A nanobody against L-dopachrome isomerase

The starting design is a 113-residue nanobody set against loops and helices of L-dopachrome isomerase from Desulfovibrionaceae. All structures and outcomes here come from computer prediction and may not reflect real binding.

Target: MPCIKIETNVSLDPAKAKALALKLAQDLAAPIGKPVDRILAVIEPGMALSYRGTSDPAAFVELKSIGLTADDCPALAVFIGEFLERELGVPASMGLIEFKPLDPGFTGVNKGTVAKPAN

Starting nanobody: EVQLVESGGGVVQPGGSLRLSCVASRIDFSLIDMAWYRQTPGNQRDWLATIDSDSRTFYADSVKGRFTVSRDNAKNTVYLQMNSLRPEDTALYYCRDMYYGYWGQGTLVTVSS

Predicted structure:
Amino acid sequence: MPCIKIETNVSLDPAKAKALALKLAQDLAAPIGKPVDRILAVIEPGMALSYRGTSDPAAFVELKSIGLTADDCPALAVFIGEFLERELGVPASMGLIEFKPLDPGFTGVNKGTVAKPAN
Amino acid sequence: EVQLVESGGGVVQPGGSLRLSCVASRIDFSLIDMAWYRQTPGNQRDWLATIDSDSRTFYADSVKGRFTVSRDNAKNTVYLQMNSLRPEDTALYYCRDMYYGYWGQGTLVTVSS
Repeated sequence: MPCIKIETNVSLDPAKAKALALKLAQDLAAPIGKPVDRILAVIEPGMALSYRGTSDPAAFVELKSIGLTADDCPALAVFIGEFLERELGVPASMGLIEFKPLDPGFTGVNKGTVAKPAN
Repeated sequence: EVQLVESGGGVVQPGGSLRLSCVASRIDFSLIDMAWYRQTPGNQRDWLATIDSDSRTFYADSVKGRFTVSRDNAKNTVYLQMNSLRPEDTALYYCRDMYYGYWGQGTLVTVSS
């Protein structure tokens, strides 16, 4: 169950933000090796942000997933950096990424956990 | 503790077929998504296919239509059927549990004329 959230000071209208969330999930599927229907993607545009001492275009990205290991993260950082540059005009150097493994027993979906699904 | 053992690799001519197997132990296999990856020298592992706990399948564009992933939960085994093999499919093939992130040791596939 991958979850990715991008918080950025770049402004997007709601329709563009919605389309970008769908595109983010579609584009992440191959790099993370998981089907698109298991991916939750969130775009939060227009945030009050500073990074490296400026209000220039920047982003904070959280990528959380079950089974994620540190060895996965360099390639995912490349993907995220390219996505930020291409879609938001945020330089990869202005995107800070937090990667977190999710524990199946602490990940809830469909009235259960990944470790203990509901009937 | 979780162990994944791939087998079925070998040398095959272009256009040929191979079936890879991956046996998992010490894991509740029926609850777990499984994936196949491959790696060429000097490169990162490339995702090829995933089969989820409900046996739904997902493929990278590079192998869609040629490779088929399947599972047998009674045998704790995931399979990769590889058809229409090309020289660029030469690689070390790995299975991976997508629940804990463990890798097998890999099985070598060589496609050579």

Numbering runs sequentially along each chain, without an antibody scheme. The binder's Asp33 (CDR1) and Asp52 (CDR2) form salt bridges with target Arg38, while its Trp47, Thr50, Phe58 and Met98 gather around the target's Gly33–Pro35 loop. In CDR3, Arg96 reaches target Gly67 and Asp72, and Tyr99 rests on target Pro104. This design begins as the current lead.

The first mutant combines D33E and G101N. Binder Asp33 pairs with target Arg38, and Gly101 in CDR3 grazes target Gly67 and Thr69. With these changes, the modelled complex seems more loosely bound. No reliable pose emerges. Glutamate keeps the charge, while asparagine adds bulk and limits backbone freedom, but their effects cannot be separated.

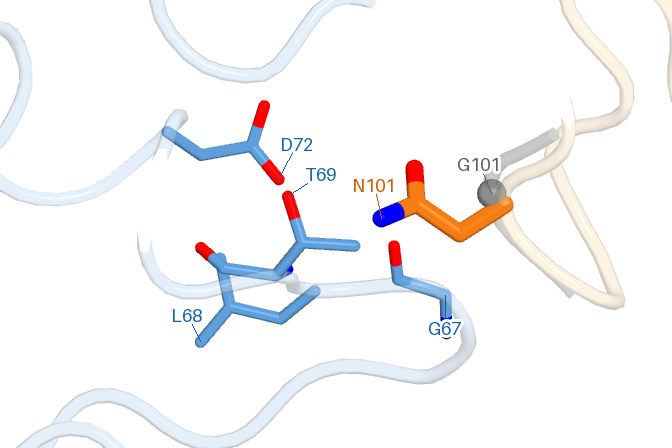
G101N overlaid on the earlier pose near target Gly67, Thr69 and Asp72, with the old side chain gray, the new one orange and target residues blue. These views use one predicted model apiece and draw its polar contacts as dashes; the text counts only contacts that most of the models share.

D33S and G101S put serine at the same two positions, replacing the acid beside target Arg38 and the glycine near target Gly67. Owing to the pair, the predicted complex weakens. The binder's placement is uncertain. Serine cannot form a salt bridge, and it may also be unwelcome in place of glycine.

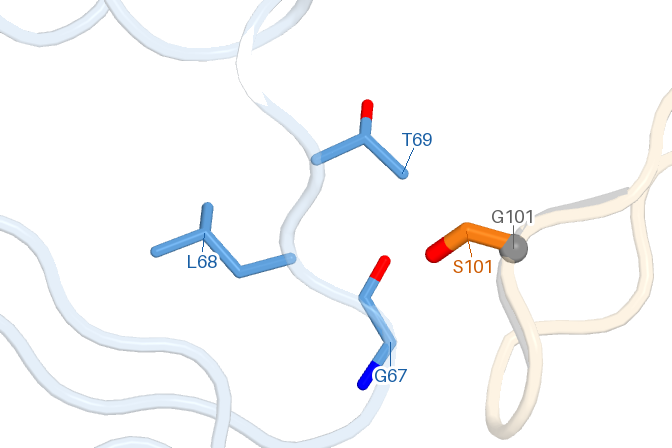
G101S overlaid on the earlier pose near target Gly67, Leu68 and Thr69.

D33E returns alongside Y99L, which replaces the binder ring lying on target Pro104. With both in place, the binder is predicted to roughly match the current lead, which is retained. Glu33 keeps the bridge to Arg38. Leu99 still meets Pro104 and adds a backbone hydrogen bond with target Gly67, while binder Trp47 gains one to the backbone of target Gly33. Glutamate can evidently serve here, which casts suspicion on G101N in the first mutant.

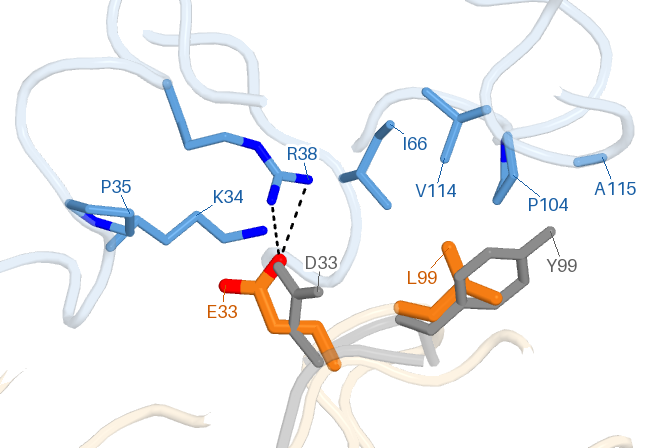
Y99L and D33E with target Arg38, Pro104 and Val114.

M98E and Y99N alter neighbors in CDR3. Met98 lies against target Gly33 and Lys34, bonding to the latter through its backbone, and Tyr99 covers target Pro104. With these changes, the complex is expected to be less tightly bound. Its arrangement is unresolved. A charge may be poorly suited to methionine's close-packed place, even beside a lysine, though neither change is isolated.

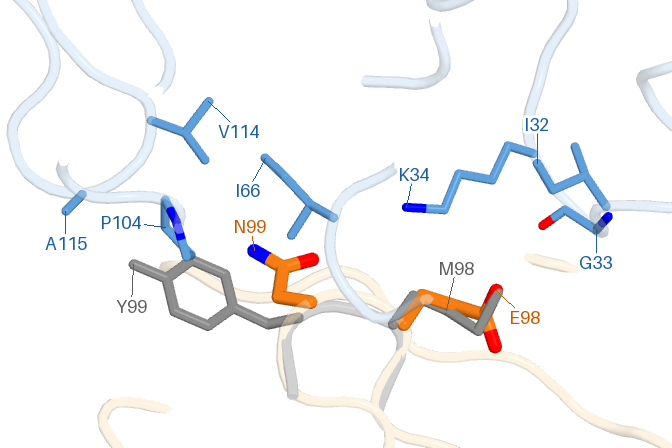
Y99N and M98E overlaid on the earlier pose near target Gly33, Lys34 and Pro104.

D33Y alone exchanges the binder's acidic partner of target Arg38 for an aromatic ring. Owing to this change, the computed association weakens. No dependable pose is found. Tyrosine can stack against arginine, but here that apparently fails to replace a compact negative charge.

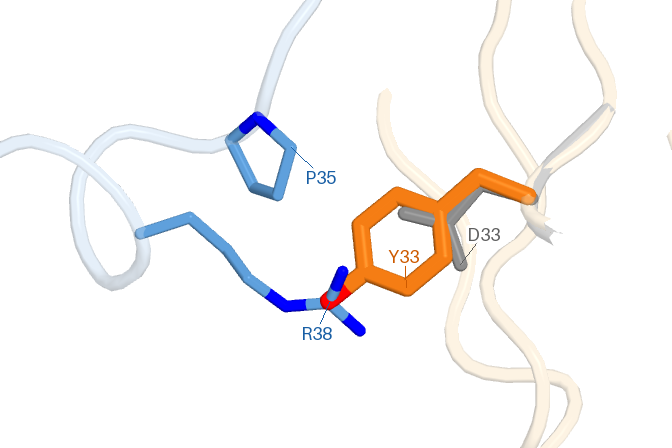
D33Y overlaid on the earlier pose beside target Pro35 and Arg38.

D33Q with Y100E changes the same salt-bridging aspartate and a CDR3 tyrosine that only brushes target Gly67. With the two in place, the binder is predicted to underperform the current lead. Its position is unclear. Glutamine has the reach of the tolerated glutamate without its charge, a plausible cause, although the new acid at 100 may contribute.

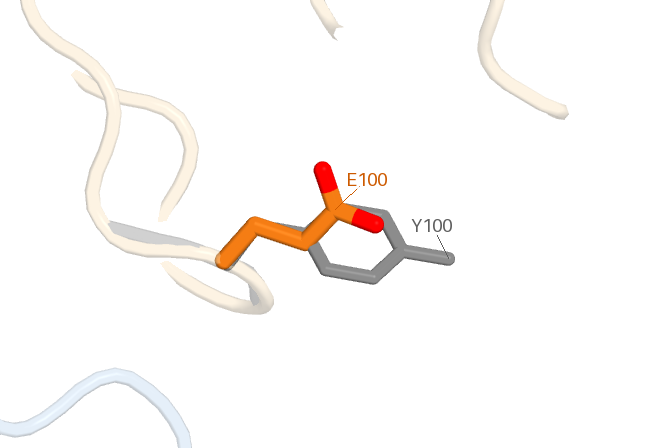
Y100E overlaid on the earlier pose, with no target residue near enough to draw.

T50I replaces the CDR2 threonine that hydrogen bonds to the backbone of target Gly33. With this change, the modelled complex seems more loosely bound. The binder finds no convincing placement. Isoleucine retains threonine's branching but is larger and lacks the hydroxyl, suggesting that this spot needs a small polar group.

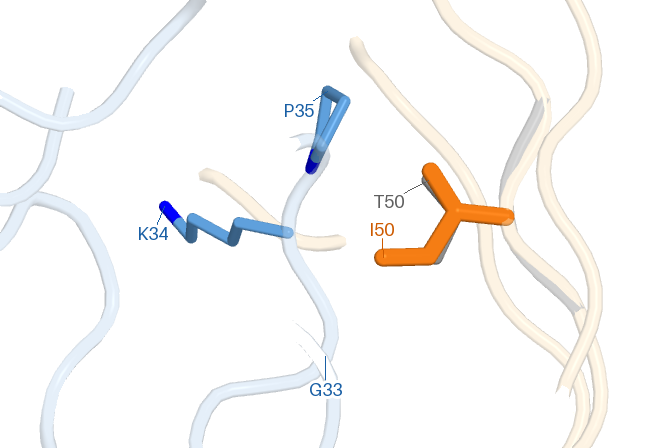
T50I overlaid on the earlier pose beside target Gly33, Lys34 and Pro35.

F58Y adds a hydroxyl to the CDR2 ring that rests on target Pro35. Owing to this addition, the predicted complex weakens. The pose is too uncertain to explain why, though the position may have little tolerance for extra length or polarity.

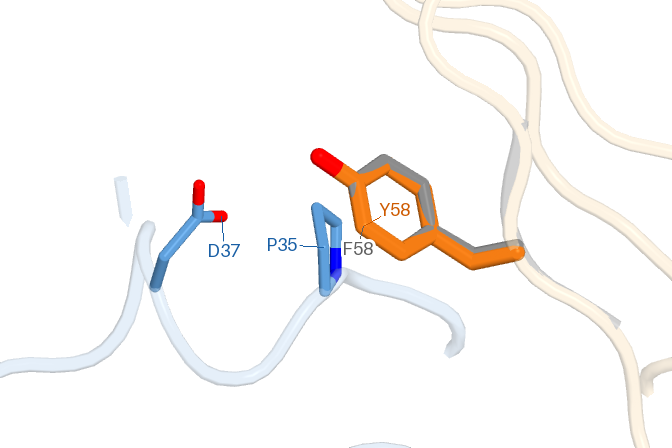
F58Y beside target Pro35 and Asp37.

T50N and M98I change two binder residues that hold one target loop, Thr50 bonding to Gly33 and Met98 lying along Gly33 and Lys34. With both in place, the binder is expected to fall short of the current lead. No trustworthy pose results. Asparagine offers hydrogen bonds in a different geometry, and branched isoleucine is less pliable than methionine, so either could spoil the fit.

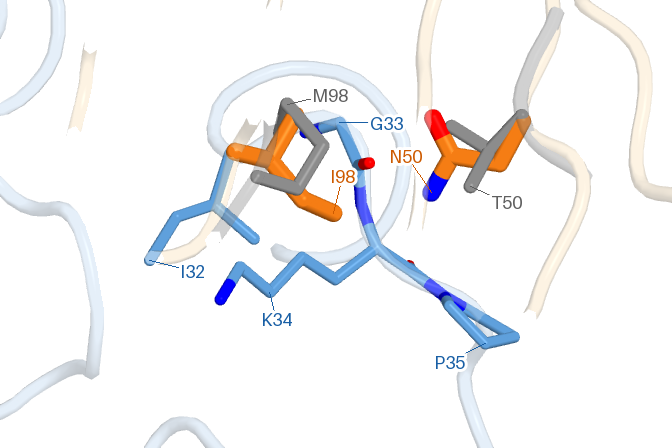
M98I and T50N overlaid on the earlier pose along target Ile32 to Pro35.

D52Q neutralizes and lengthens the CDR2 aspartate paired with target Arg38. With this change, the complex seems looser in the prediction. Its geometry remains unsettled. Glutamine perhaps gives up the salt bridge without offering useful packing in return.

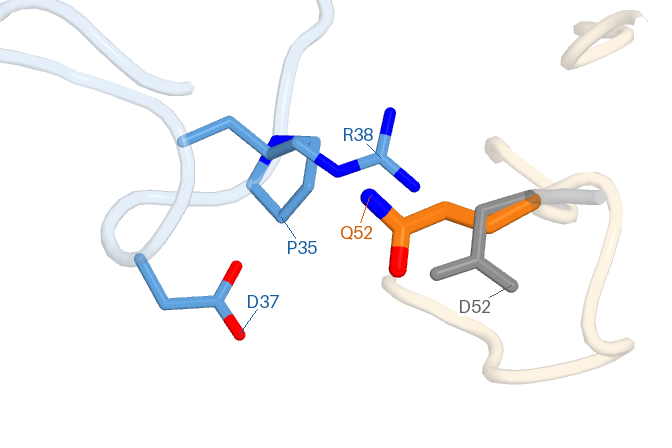
D52Q overlaid on the earlier pose near target Pro35, Asp37 and Arg38.

R96K and M98Y come next. Binder Arg96 both pairs with target Asp72 and bonds to the backbone of target Gly67, while Met98 adjoins target Gly33 and Lys34. Owing to the two changes, the computed complex weakens. The pose is again doubtful. Lysine may be unable to span both of arginine's partners, or tyrosine may crowd the loop.

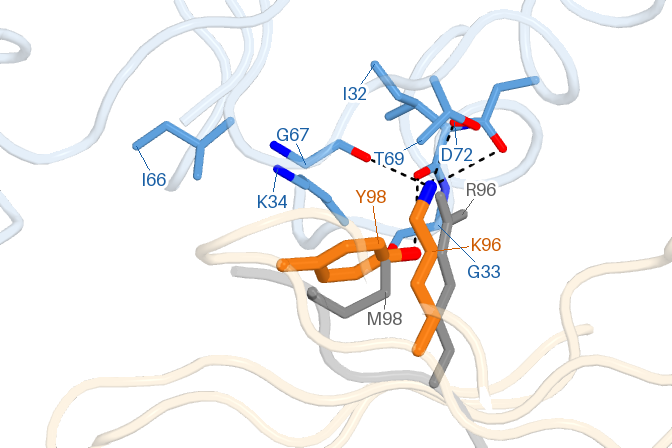
M98Y and R96K with target Gly33, Lys34, Gly67 and Asp72.

D52V and F58L put aliphatic side chains in CDR2, replacing a salt bridge to target Arg38 and a ring on target Pro35. With these in place, the binder is predicted to outbind the current lead, and the mutant takes over that role. Val52 now packs against Pro35, and Leu58 against target Lys34. The pair probably fits the loop better, though the credit cannot be divided. The bridge from position 52 is thus dispensable when, as seems the case here, nonpolar contact compensates.

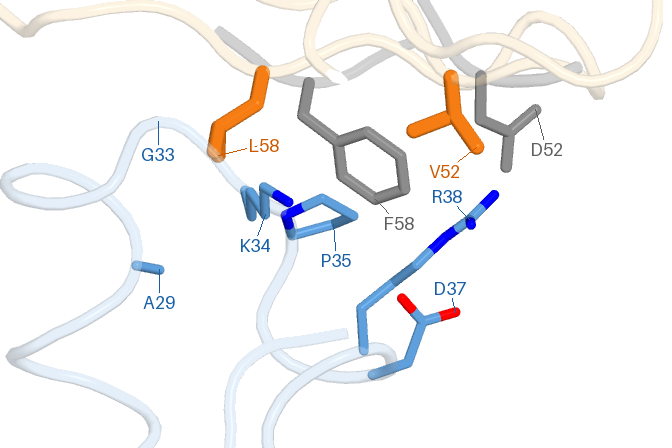
F58L and D52V with target Lys34, Pro35 and Arg38.

Y99N is now tried alone. In the current lead, binder Tyr99 touches target Pro104 and Val114 and shares a backbone hydrogen bond with target Gly67. With this change, the modelled complex seems more tightly bound, and Asn99 is carried forward. The backbone bond survives, and binder Tyr100 takes over the contact with Pro104. The smaller residue may let its neighbor settle there. This also points to M98E as the likelier problem in the earlier pairing, although the background differs.

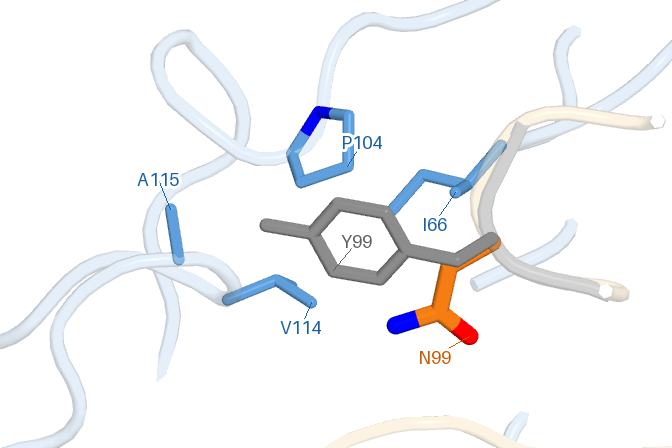
Y99N with target Ile66, Pro104, Val114 and Ala115.

D33F and Y100H alter the binder's remaining acidic partner of target Arg38 and the tyrosine now on target Pro104. Owing to these changes, the predicted complex weakens sharply. No credible pose remains. Phenylalanine removes the charge, as tyrosine did, and histidine may cover proline less well, so both could contribute.

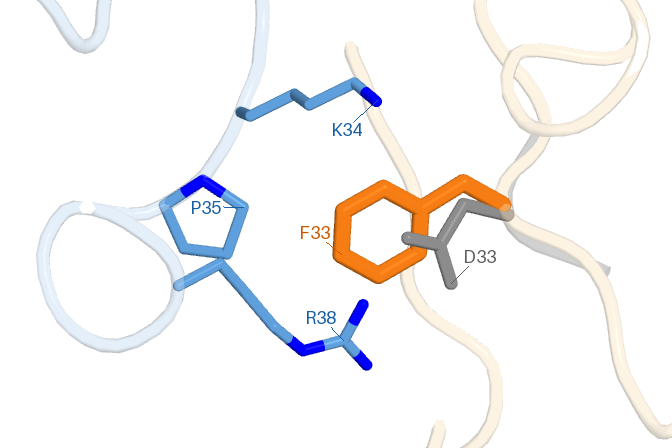
D33F overlaid on the earlier pose near target Lys34, Pro35 and Arg38.

R56S shortens a CDR2 arginine that forms a salt bridge with target Asp37 but also lies close to the positive target Arg38. With it in place, the binder is predicted to outbind the current lead by a wide margin, and the mutant becomes the current lead. Ser56 makes no lasting contact with the target, but binder Val52 gains packing against Arg38. Relief of charge repulsion and crowding probably outweighs the lost bridge.

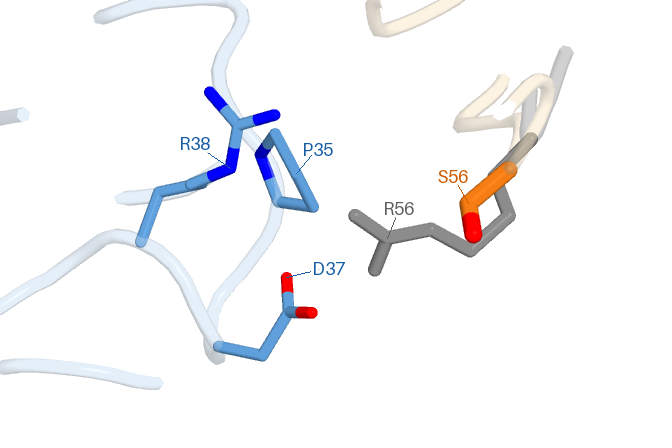
R56S with target Pro35, Asp37 and Arg38.

T50L and Y100H replace the binder threonine bonded to target Gly33 and the ring on target Pro104. With these changes, the modelled complex seems far more loosely bound. Leu50 presses against target Lys34 and Pro35 without the hydrogen bond, and His100 merely skims target Gly67. Binder Leu31, Val52 and Leu58 also lose their respective contacts with target Pro117, Arg38 and Ala29. Such scattered losses suggest that the whole binder shifts, though neither change can be blamed alone.

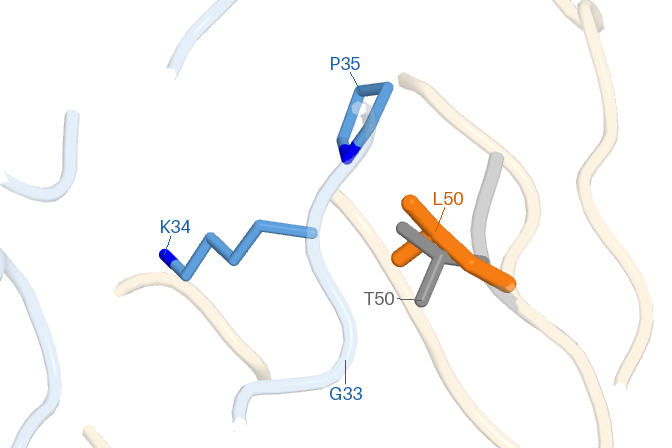
T50L beside target Gly33, Lys34 and Pro35.

V52L and L58P revisit CDR2, where Val52 touches target Pro35 and Arg38, and Leu58 touches target Ala29 and Lys34. Owing to the pair, the computed complex weakens, and the current lead stands. Both new residues meet Pro35, but the other contacts disappear. Binder Asp54 forms a bridge to Arg38 while Asp33 loses its own. The longer leucine or the rigid proline may rearrange CDR2, and the substitute bridge apparently does not compensate.

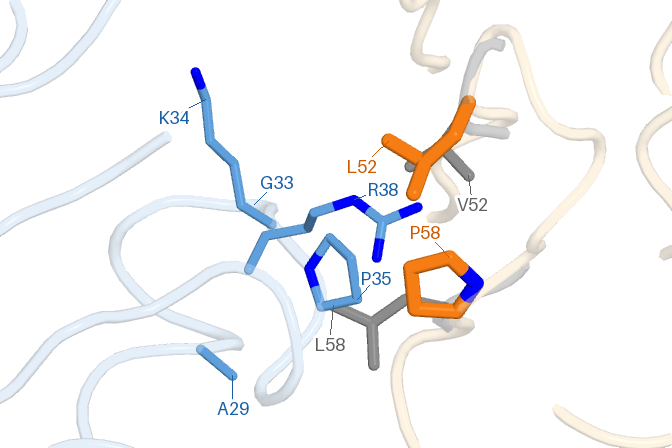
L58P and V52L with target Ala29, Lys34, Pro35 and Arg38.

The best design overall carries D52V, R56S, F58L and Y99N. It is predicted to bind far better than the starting design, with a confidently modelled interface.

Final nanobody: EVQLVESGGGVVQPGGSLRLSCVASRIDFSLIDMAWYRQTPGNQRDWLATIVSDSSTLYADSVKGRFTVSRDNAKNTVYLQMNSLRPEDTALYYCRDMNYGYWGQGTLVTVSS

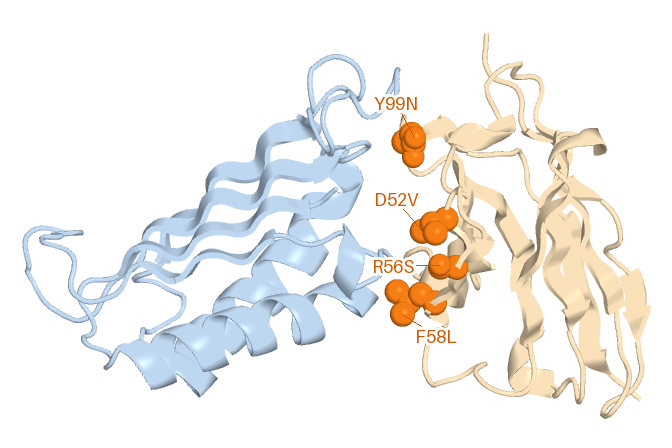
The final complex, with the target pale blue, the binder pale orange and the side chains that differ from the start as orange spheres.

On this target, the predictions favor a close fit around the Gly33–Pro35 loop, flanked by salt bridges. Target Arg38 wants an acid at binder position 33 and no arginine nearby at 56, where serine serves well. The loop is best met by Trp47, a small hydrogen-bonding threonine at 50, flexible methionine at 98, and the aliphatic pairing of Val52 and Leu58.

In CDR3, the predictions favor Arg96 for target Gly67 and Asp72, asparagine at 99 against target Ile66 and Gly67, Tyr100 on target Pro104, and glycine at 101. The evidence for keeping 96, 98, 100 and 101 comes only from combined changes. The choices to avoid are an uncharged residue at 33, a larger one at 50, glutamine at 52 and tyrosine at 58. Salt bridges need judging individually, since the best predicted design gives up those from 52 and 56 and keeps those from 33 and 96.